Client: Which surface of this Bacillota 2'-5' RNA ligase does my 76-residue minibinder cover?

Target: MPFAIVGYYDKYTDEKIKLLWKGMADIGVDDYLIRSDNNPHFKFAMYEDLDINNVQQELYSMTKTIKKLPVQFKSYSFYPNEKPFISIDLAVSHLILDIQDEIRKKCDKYAKLYDFNYFDQGIWKPDCQLTIEFEKEKLGKAIEYLSNTVLPFDGIVERIGIIEFPPAKQLFSYELI

Starting binder: MPKPERTTLATVYLDQPASDPDALAKLDEMLDAFLGALDEFRARVVIEEDTYSYLRRGGEEILRKRVVINKTRPIQ

Consultant: Its first strand pairs with the target's strand at Y76 and F78, its helix lies against target L139, I143 and S147, and its second strand reaches the target's D115 to Y118 loop. All structures and binding outcomes here are computed from models, not measured. Each candidate is compared with the parent, the best design so far.

Client: What about L9M+F41W? Binder L9 pairs with target Y76, and both old residues touch S147.

Consultant: The pair is predicted to destabilize the complex greatly, leaving no reliable pose. Crowding is possible, but neither substitution can be blamed alone.

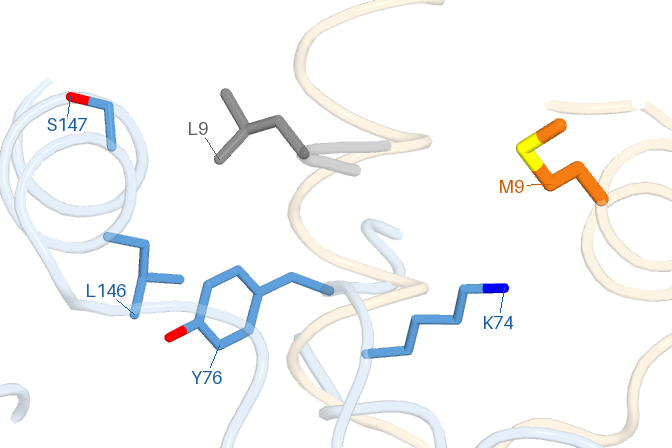
L9M overlaid on the parent's pose, with the old side chain gray, the new orange, and target K74, Y76, L146 and S147 blue. Only one of the repeated predictions is pictured each time, with dashes for its possible hydrogen bonds; the text goes by what most predictions agree on, which may be fewer bonds.

Client: And Y13H? The tyrosine rests against target S77, Y79 and K125 and pairs with F78's backbone.

Consultant: Strong destabilization is predicted, with the binder's placement uncertain. This parent may depend on the larger ring's packing.

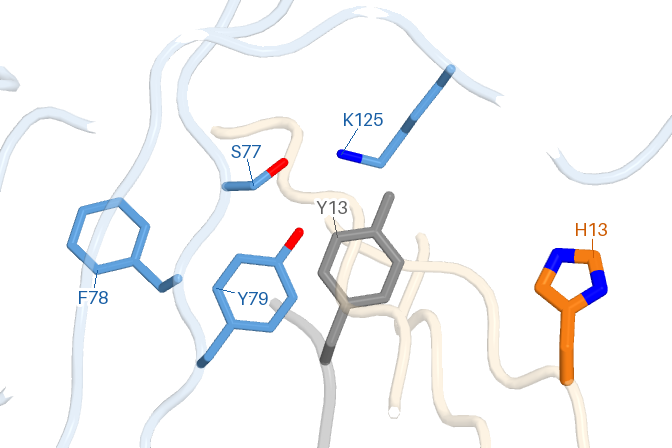
Y13H on the parent's pose, beside target S77, F78, Y79 and K125.

Client: T11 makes backbone hydrogen bonds with target Y76 and F78. What does T11V do?

Consultant: It is predicted to stabilize the complex greatly and becomes the parent. Those bonds persist, and valine may suit the sheltered strand better than a hydroxyl does. Elsewhere, binder D15 and M30 reach target N81 and R56 forms a salt bridge with D115, while L9, A10 and V12 lose some strand contacts.

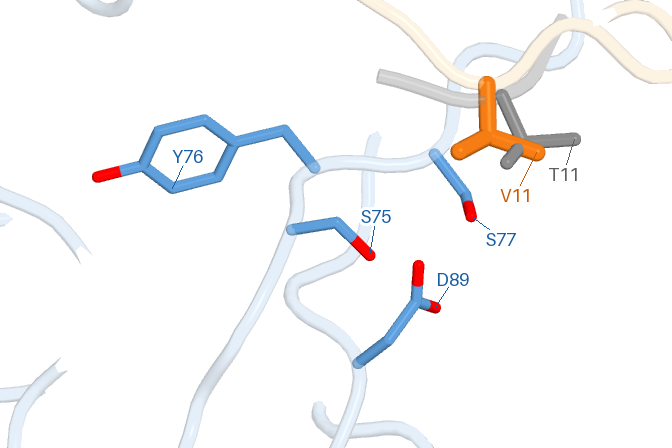
T11V with target S75, Y76, S77 and D89.

Client: F41 only grazes target S147 here. How does F41L fare?

Consultant: The prediction is a much less stable complex with no dependable pose. That faint contact doesn't explain so large a loss.

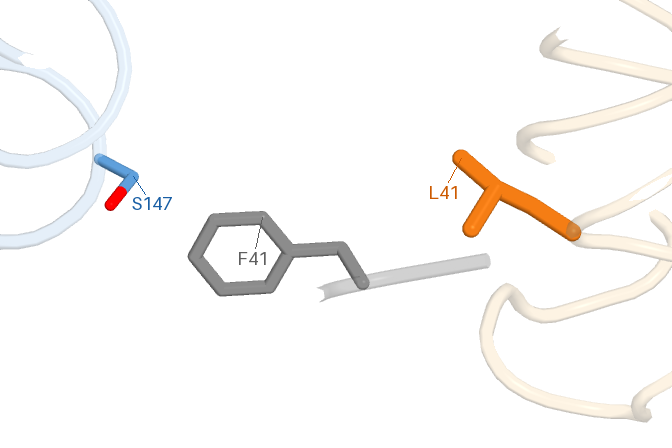
F41L on the parent's pose, near target S147.

Client: What of Y13H with V11 present? Y13 touches target S77 and Y79 and still pairs with F78.

Consultant: Again it is predicted to destabilize the complex sharply, and no clear arrangement emerges. V11 apparently cannot compensate.

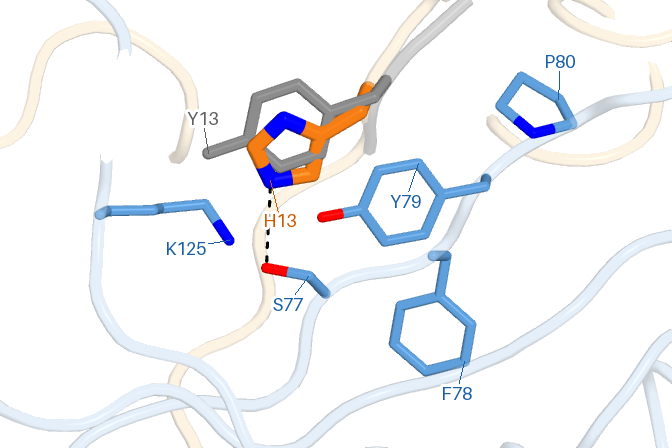
Y13H with target S77, F78, Y79, P80 and K125.

Client: And F41L+I75V? F41 skims target S147, while I75, in a binder loop, has no lasting target contact.

Consultant: Together they are predicted to destabilize it severely, leaving the pose unresolved. F41L does that alone, so this says little about I75V.

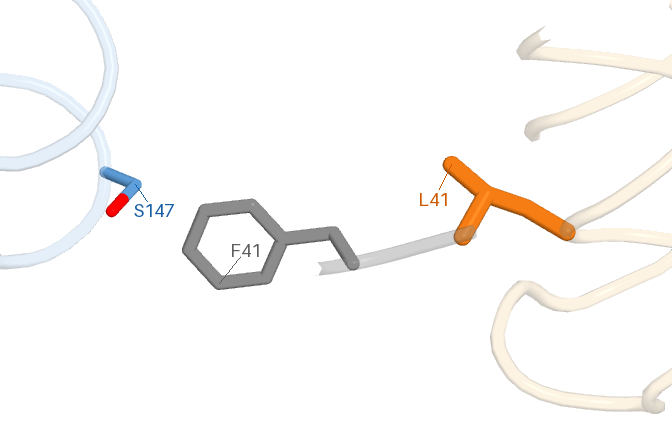
F41L overlaid on the parent's pose, beside target S147.

Client: A37, on the binder's helix, just brushes target G140. What happens with A37I?

Consultant: This candidate is predicted to stabilize the complex and is carried forward. Isoleucine reaches target L139 and I143, probably covering a hydrophobic patch that alanine is too short for. Binder E40 also no longer sits near the like-charged target E144.

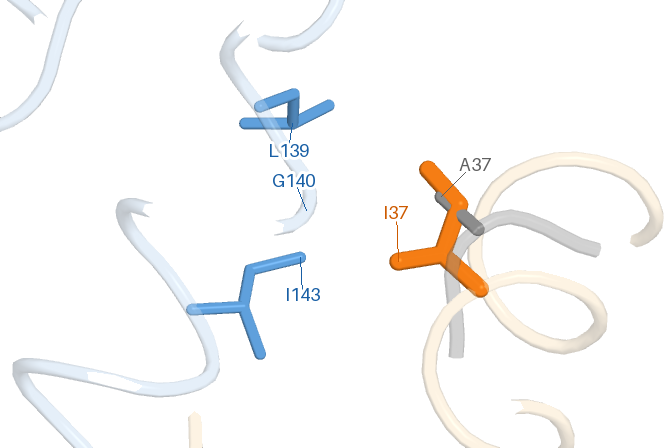
A37I with target L139, G140 and I143.

Client: How about Y13H+F41L? Y13 has its starting contacts, and F41 now lies against target G140 and E144.

Consultant: A large loss of stability is predicted, without a trustworthy pose. This parent may have too little other packing to support both smaller side chains.

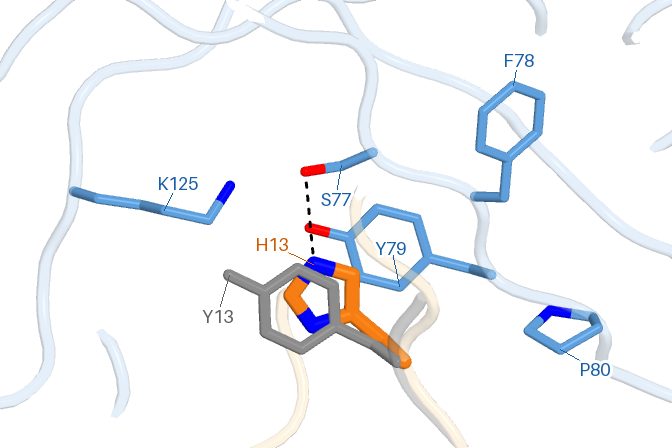
Y13H amid target S77, F78, Y79, P80 and K125.

Client: K71, on the binder's third strand, hardly reaches target S147. What about K71F?

Consultant: It is predicted to stabilize the complex and joins the parent. The ring settles against target I143 and S147, plausibly extending the hydrophobic cover that I37 provides. Binder R6 gains contact with target N148 and T8 shifts from S75 to Y76, though L9 and V11 lose some packing.

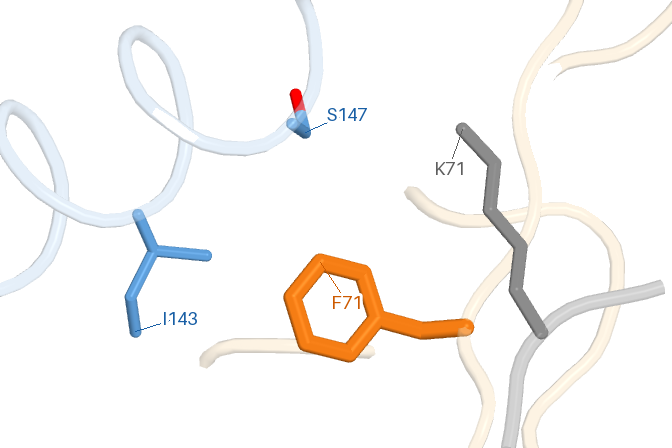
K71F with target I143 and S147.

Client: And F71D, replacing that ring on target I143 and S147?

Consultant: Aspartate is predicted to destabilize the complex, so F71 stays. D71 holds no steady target contact, and binder R6 and T8 give up their gains. A short, charged side chain probably makes a poor partner for I143.

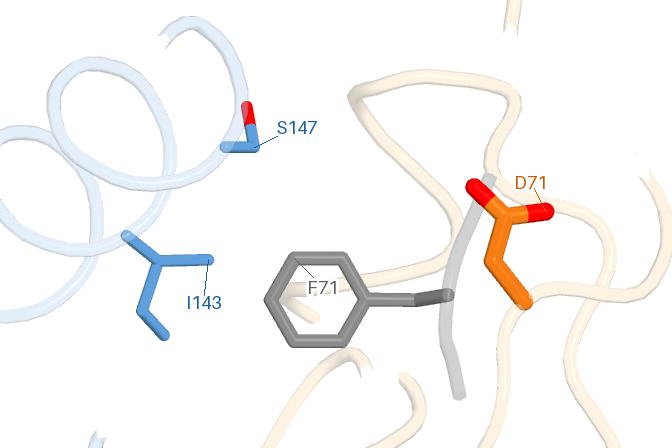
F71D with target I143 and S147.

Client: R57 touches target Y114 and F116, with a backbone hydrogen bond to Y118. What does R57Y do?

Consultant: Predicted stability is about the same, and the parent stands. Tyrosine keeps those contacts and adds packing against target M46 and Y118, so more contact need not mean a better design.

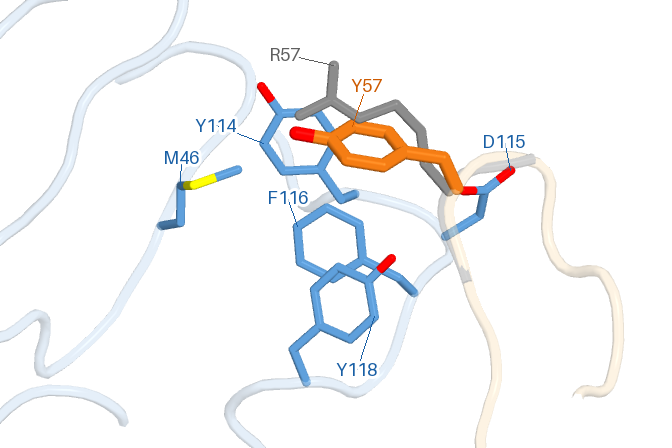
R57Y with target M46, Y114, D115, F116 and Y118.

Client: R73 forms a salt bridge with target E144. How does R73K compare?

Consultant: It is predicted to leave stability essentially unchanged, so R73 remains. Lysine keeps the bridge, suggesting that either positive side chain serves.

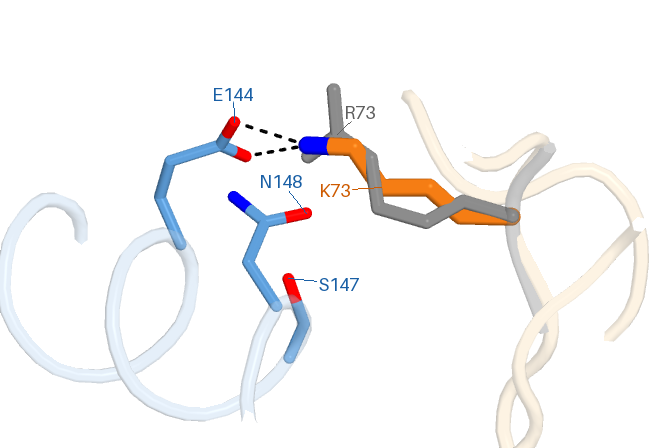
R73K with target E144, S147 and N148.

Client: What about R6L+R56M? R6 touches target N148 and hydrogen-bonds to its backbone, while R56 lies against Y118.

Consultant: Little changes in predicted stability, and neither is kept. L6 still touches target N148 without the bond, and M56 only skims D115, F116 and Y118. Neither arginine seems essential in this parent.

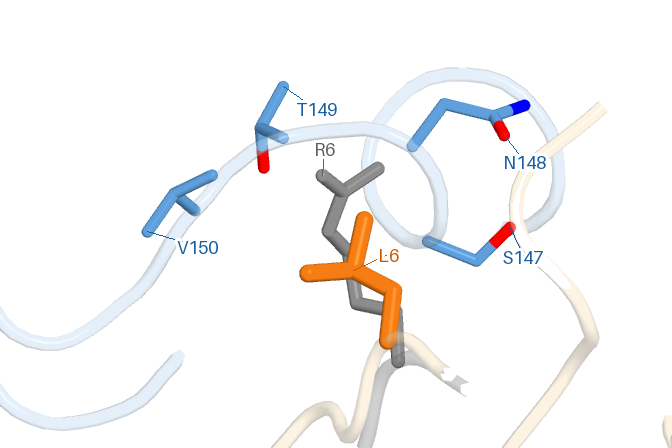
R6L with target S147, N148, T149 and V150.

Client: And A10G+L14F? A10 sits against target F78, and L14 against P80.

Consultant: The pair is predicted to be roughly neutral and is not adopted. G10 grazes target Y76 and F78, while F14 stays on P80. Binder V12 picks up F78, perhaps offsetting the lost methyl group.

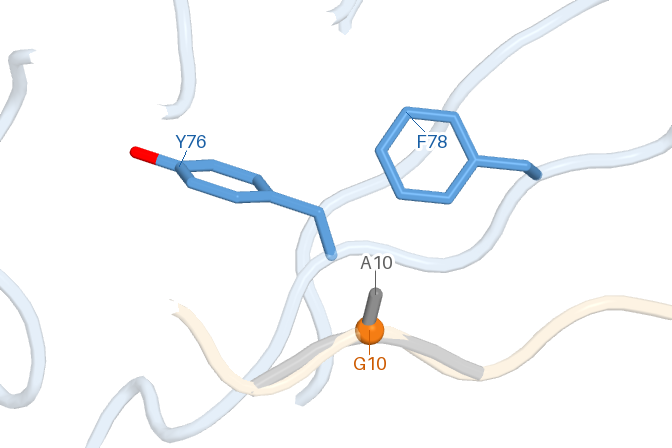
A10G with target Y76 and F78.

Client: V45, in the binder's second strand, has no persistent target contact. What of V45P?

Consultant: It is predicted to destabilize the complex heavily, with no credible pose. Proline lacks a backbone NH and fits strands poorly, so it probably disturbs the binder's own fold.

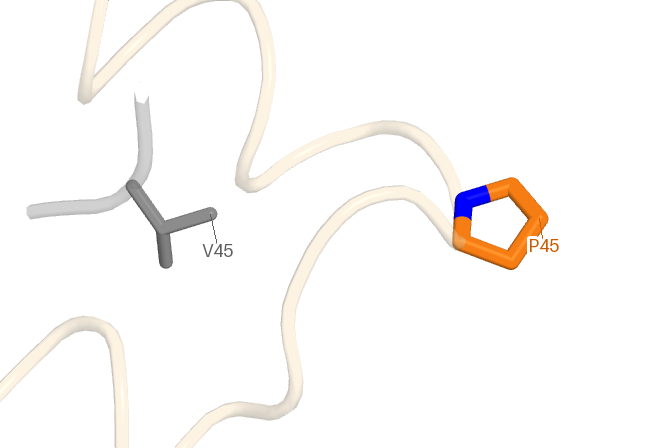
V45P on the parent's pose, with no target residue close enough to draw.

Client: How does Y13R+Y52F fare? Y13 touches target S77, Y79 and K125, with backbone bonds to F78 and N81, and Y52 touches I123.

Consultant: Predicted stability holds level, so the parent is retained. R13 keeps the packing and the F78 bond, hydrogen-bonds to target S77 and forms a salt bridge with D89, but nearby K125 may repel it. F52 stays on I123, and binder R57 loses its bond to Y118.

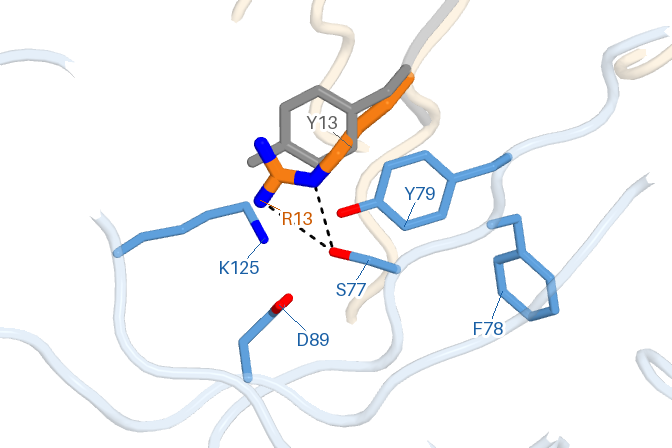
Y13R with target S77, F78, Y79, D89 and K125.

Client: What about Y13H+F41L on this parent? Y13 has those same contacts, and F41 rests on target I143 and S147.

Consultant: Here the pair is predicted to stabilize the complex, and both are kept. H13 hydrogen-bonds to target S77 while retaining Y79 and F78, and L41 meets I143 and E144. Binder R56 gains bonds to target D115 and N117, while Y52 and Y54 lose packing. Only K71F separates this parent from the one where the pair fares so poorly, so F71 may anchor the binder enough for the smaller residues to fit. Neither earns the credit alone.

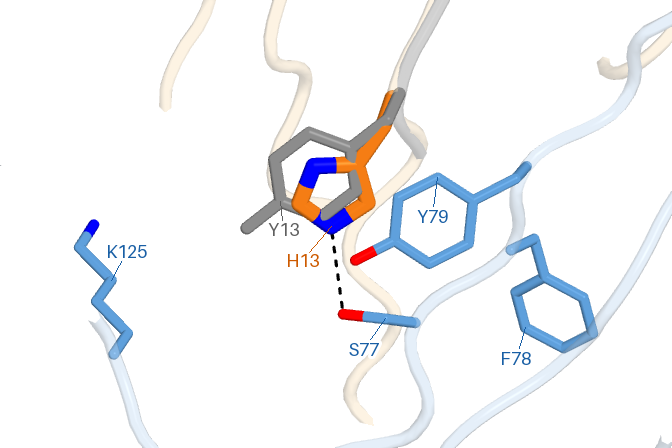
Y13H with target S77, F78, Y79 and K125.

Client: And F71V, with F71 still against target I143 and S147?

Consultant: Valine is predicted to destabilize the complex greatly, and the pose becomes uncertain. Hydrophobicity alone seems insufficient without the ring's reach.

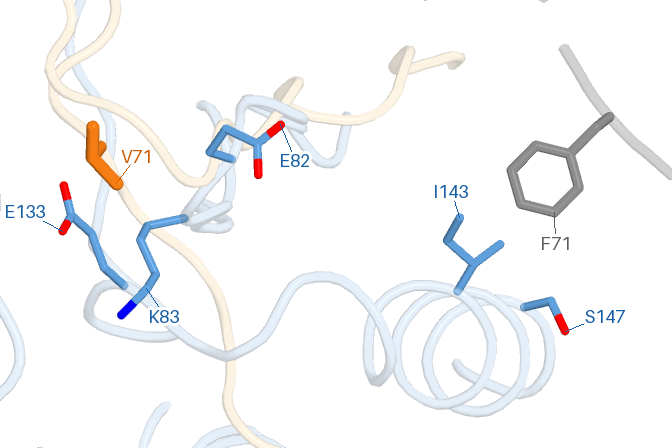
F71V on the parent's pose, with target E82, K83, E133, I143 and S147.

Client: Which design comes out best overall?

Consultant: The one carrying T11V+Y13H+A37I+F41L+K71F. Its complex is predicted to be far more stable than the starting one, with a confidently modelled interface.

Its sequence: MPKPERTTLAVVHLDQPASDPDALAKLDEMLDAFLGILDELRARVVIEEDTYSYLRRGGEEILRKRVVINFTRPIQ

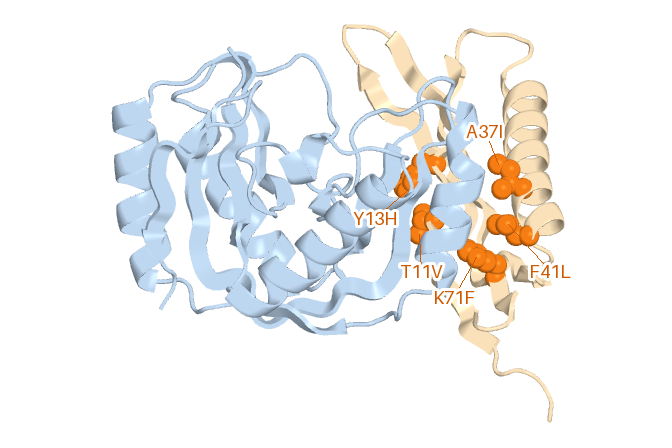
The whole final complex, with the target pale blue, the binder pale orange and side chains that differ from the start as orange spheres.

Client: So what does this target want from a binder?

Consultant: The predictions favor a strand paired with target Y76 and F78, with valine over threonine at binder position 11. They also favor hydrophobic cover around target L139, I143 and S147, supplied by binder F34, I37, L41 and especially an aromatic ring at 71. Position 13 needs to pack against target S77 and Y79: tyrosine serves, arginine is tolerated alongside Y52F, and histidine is favored only together with L41 and F71.

At the edges, either positive residue at binder 73 pairs with target E144, and positions 56 to 59 hold the target's D115 to Y118 loop largely through backbone bonds, with some freedom in side chains. The predictions argue against aspartate or valine at 71, proline at 45, L9M+F41W, and shrinking 13 or 41 without F71 in place.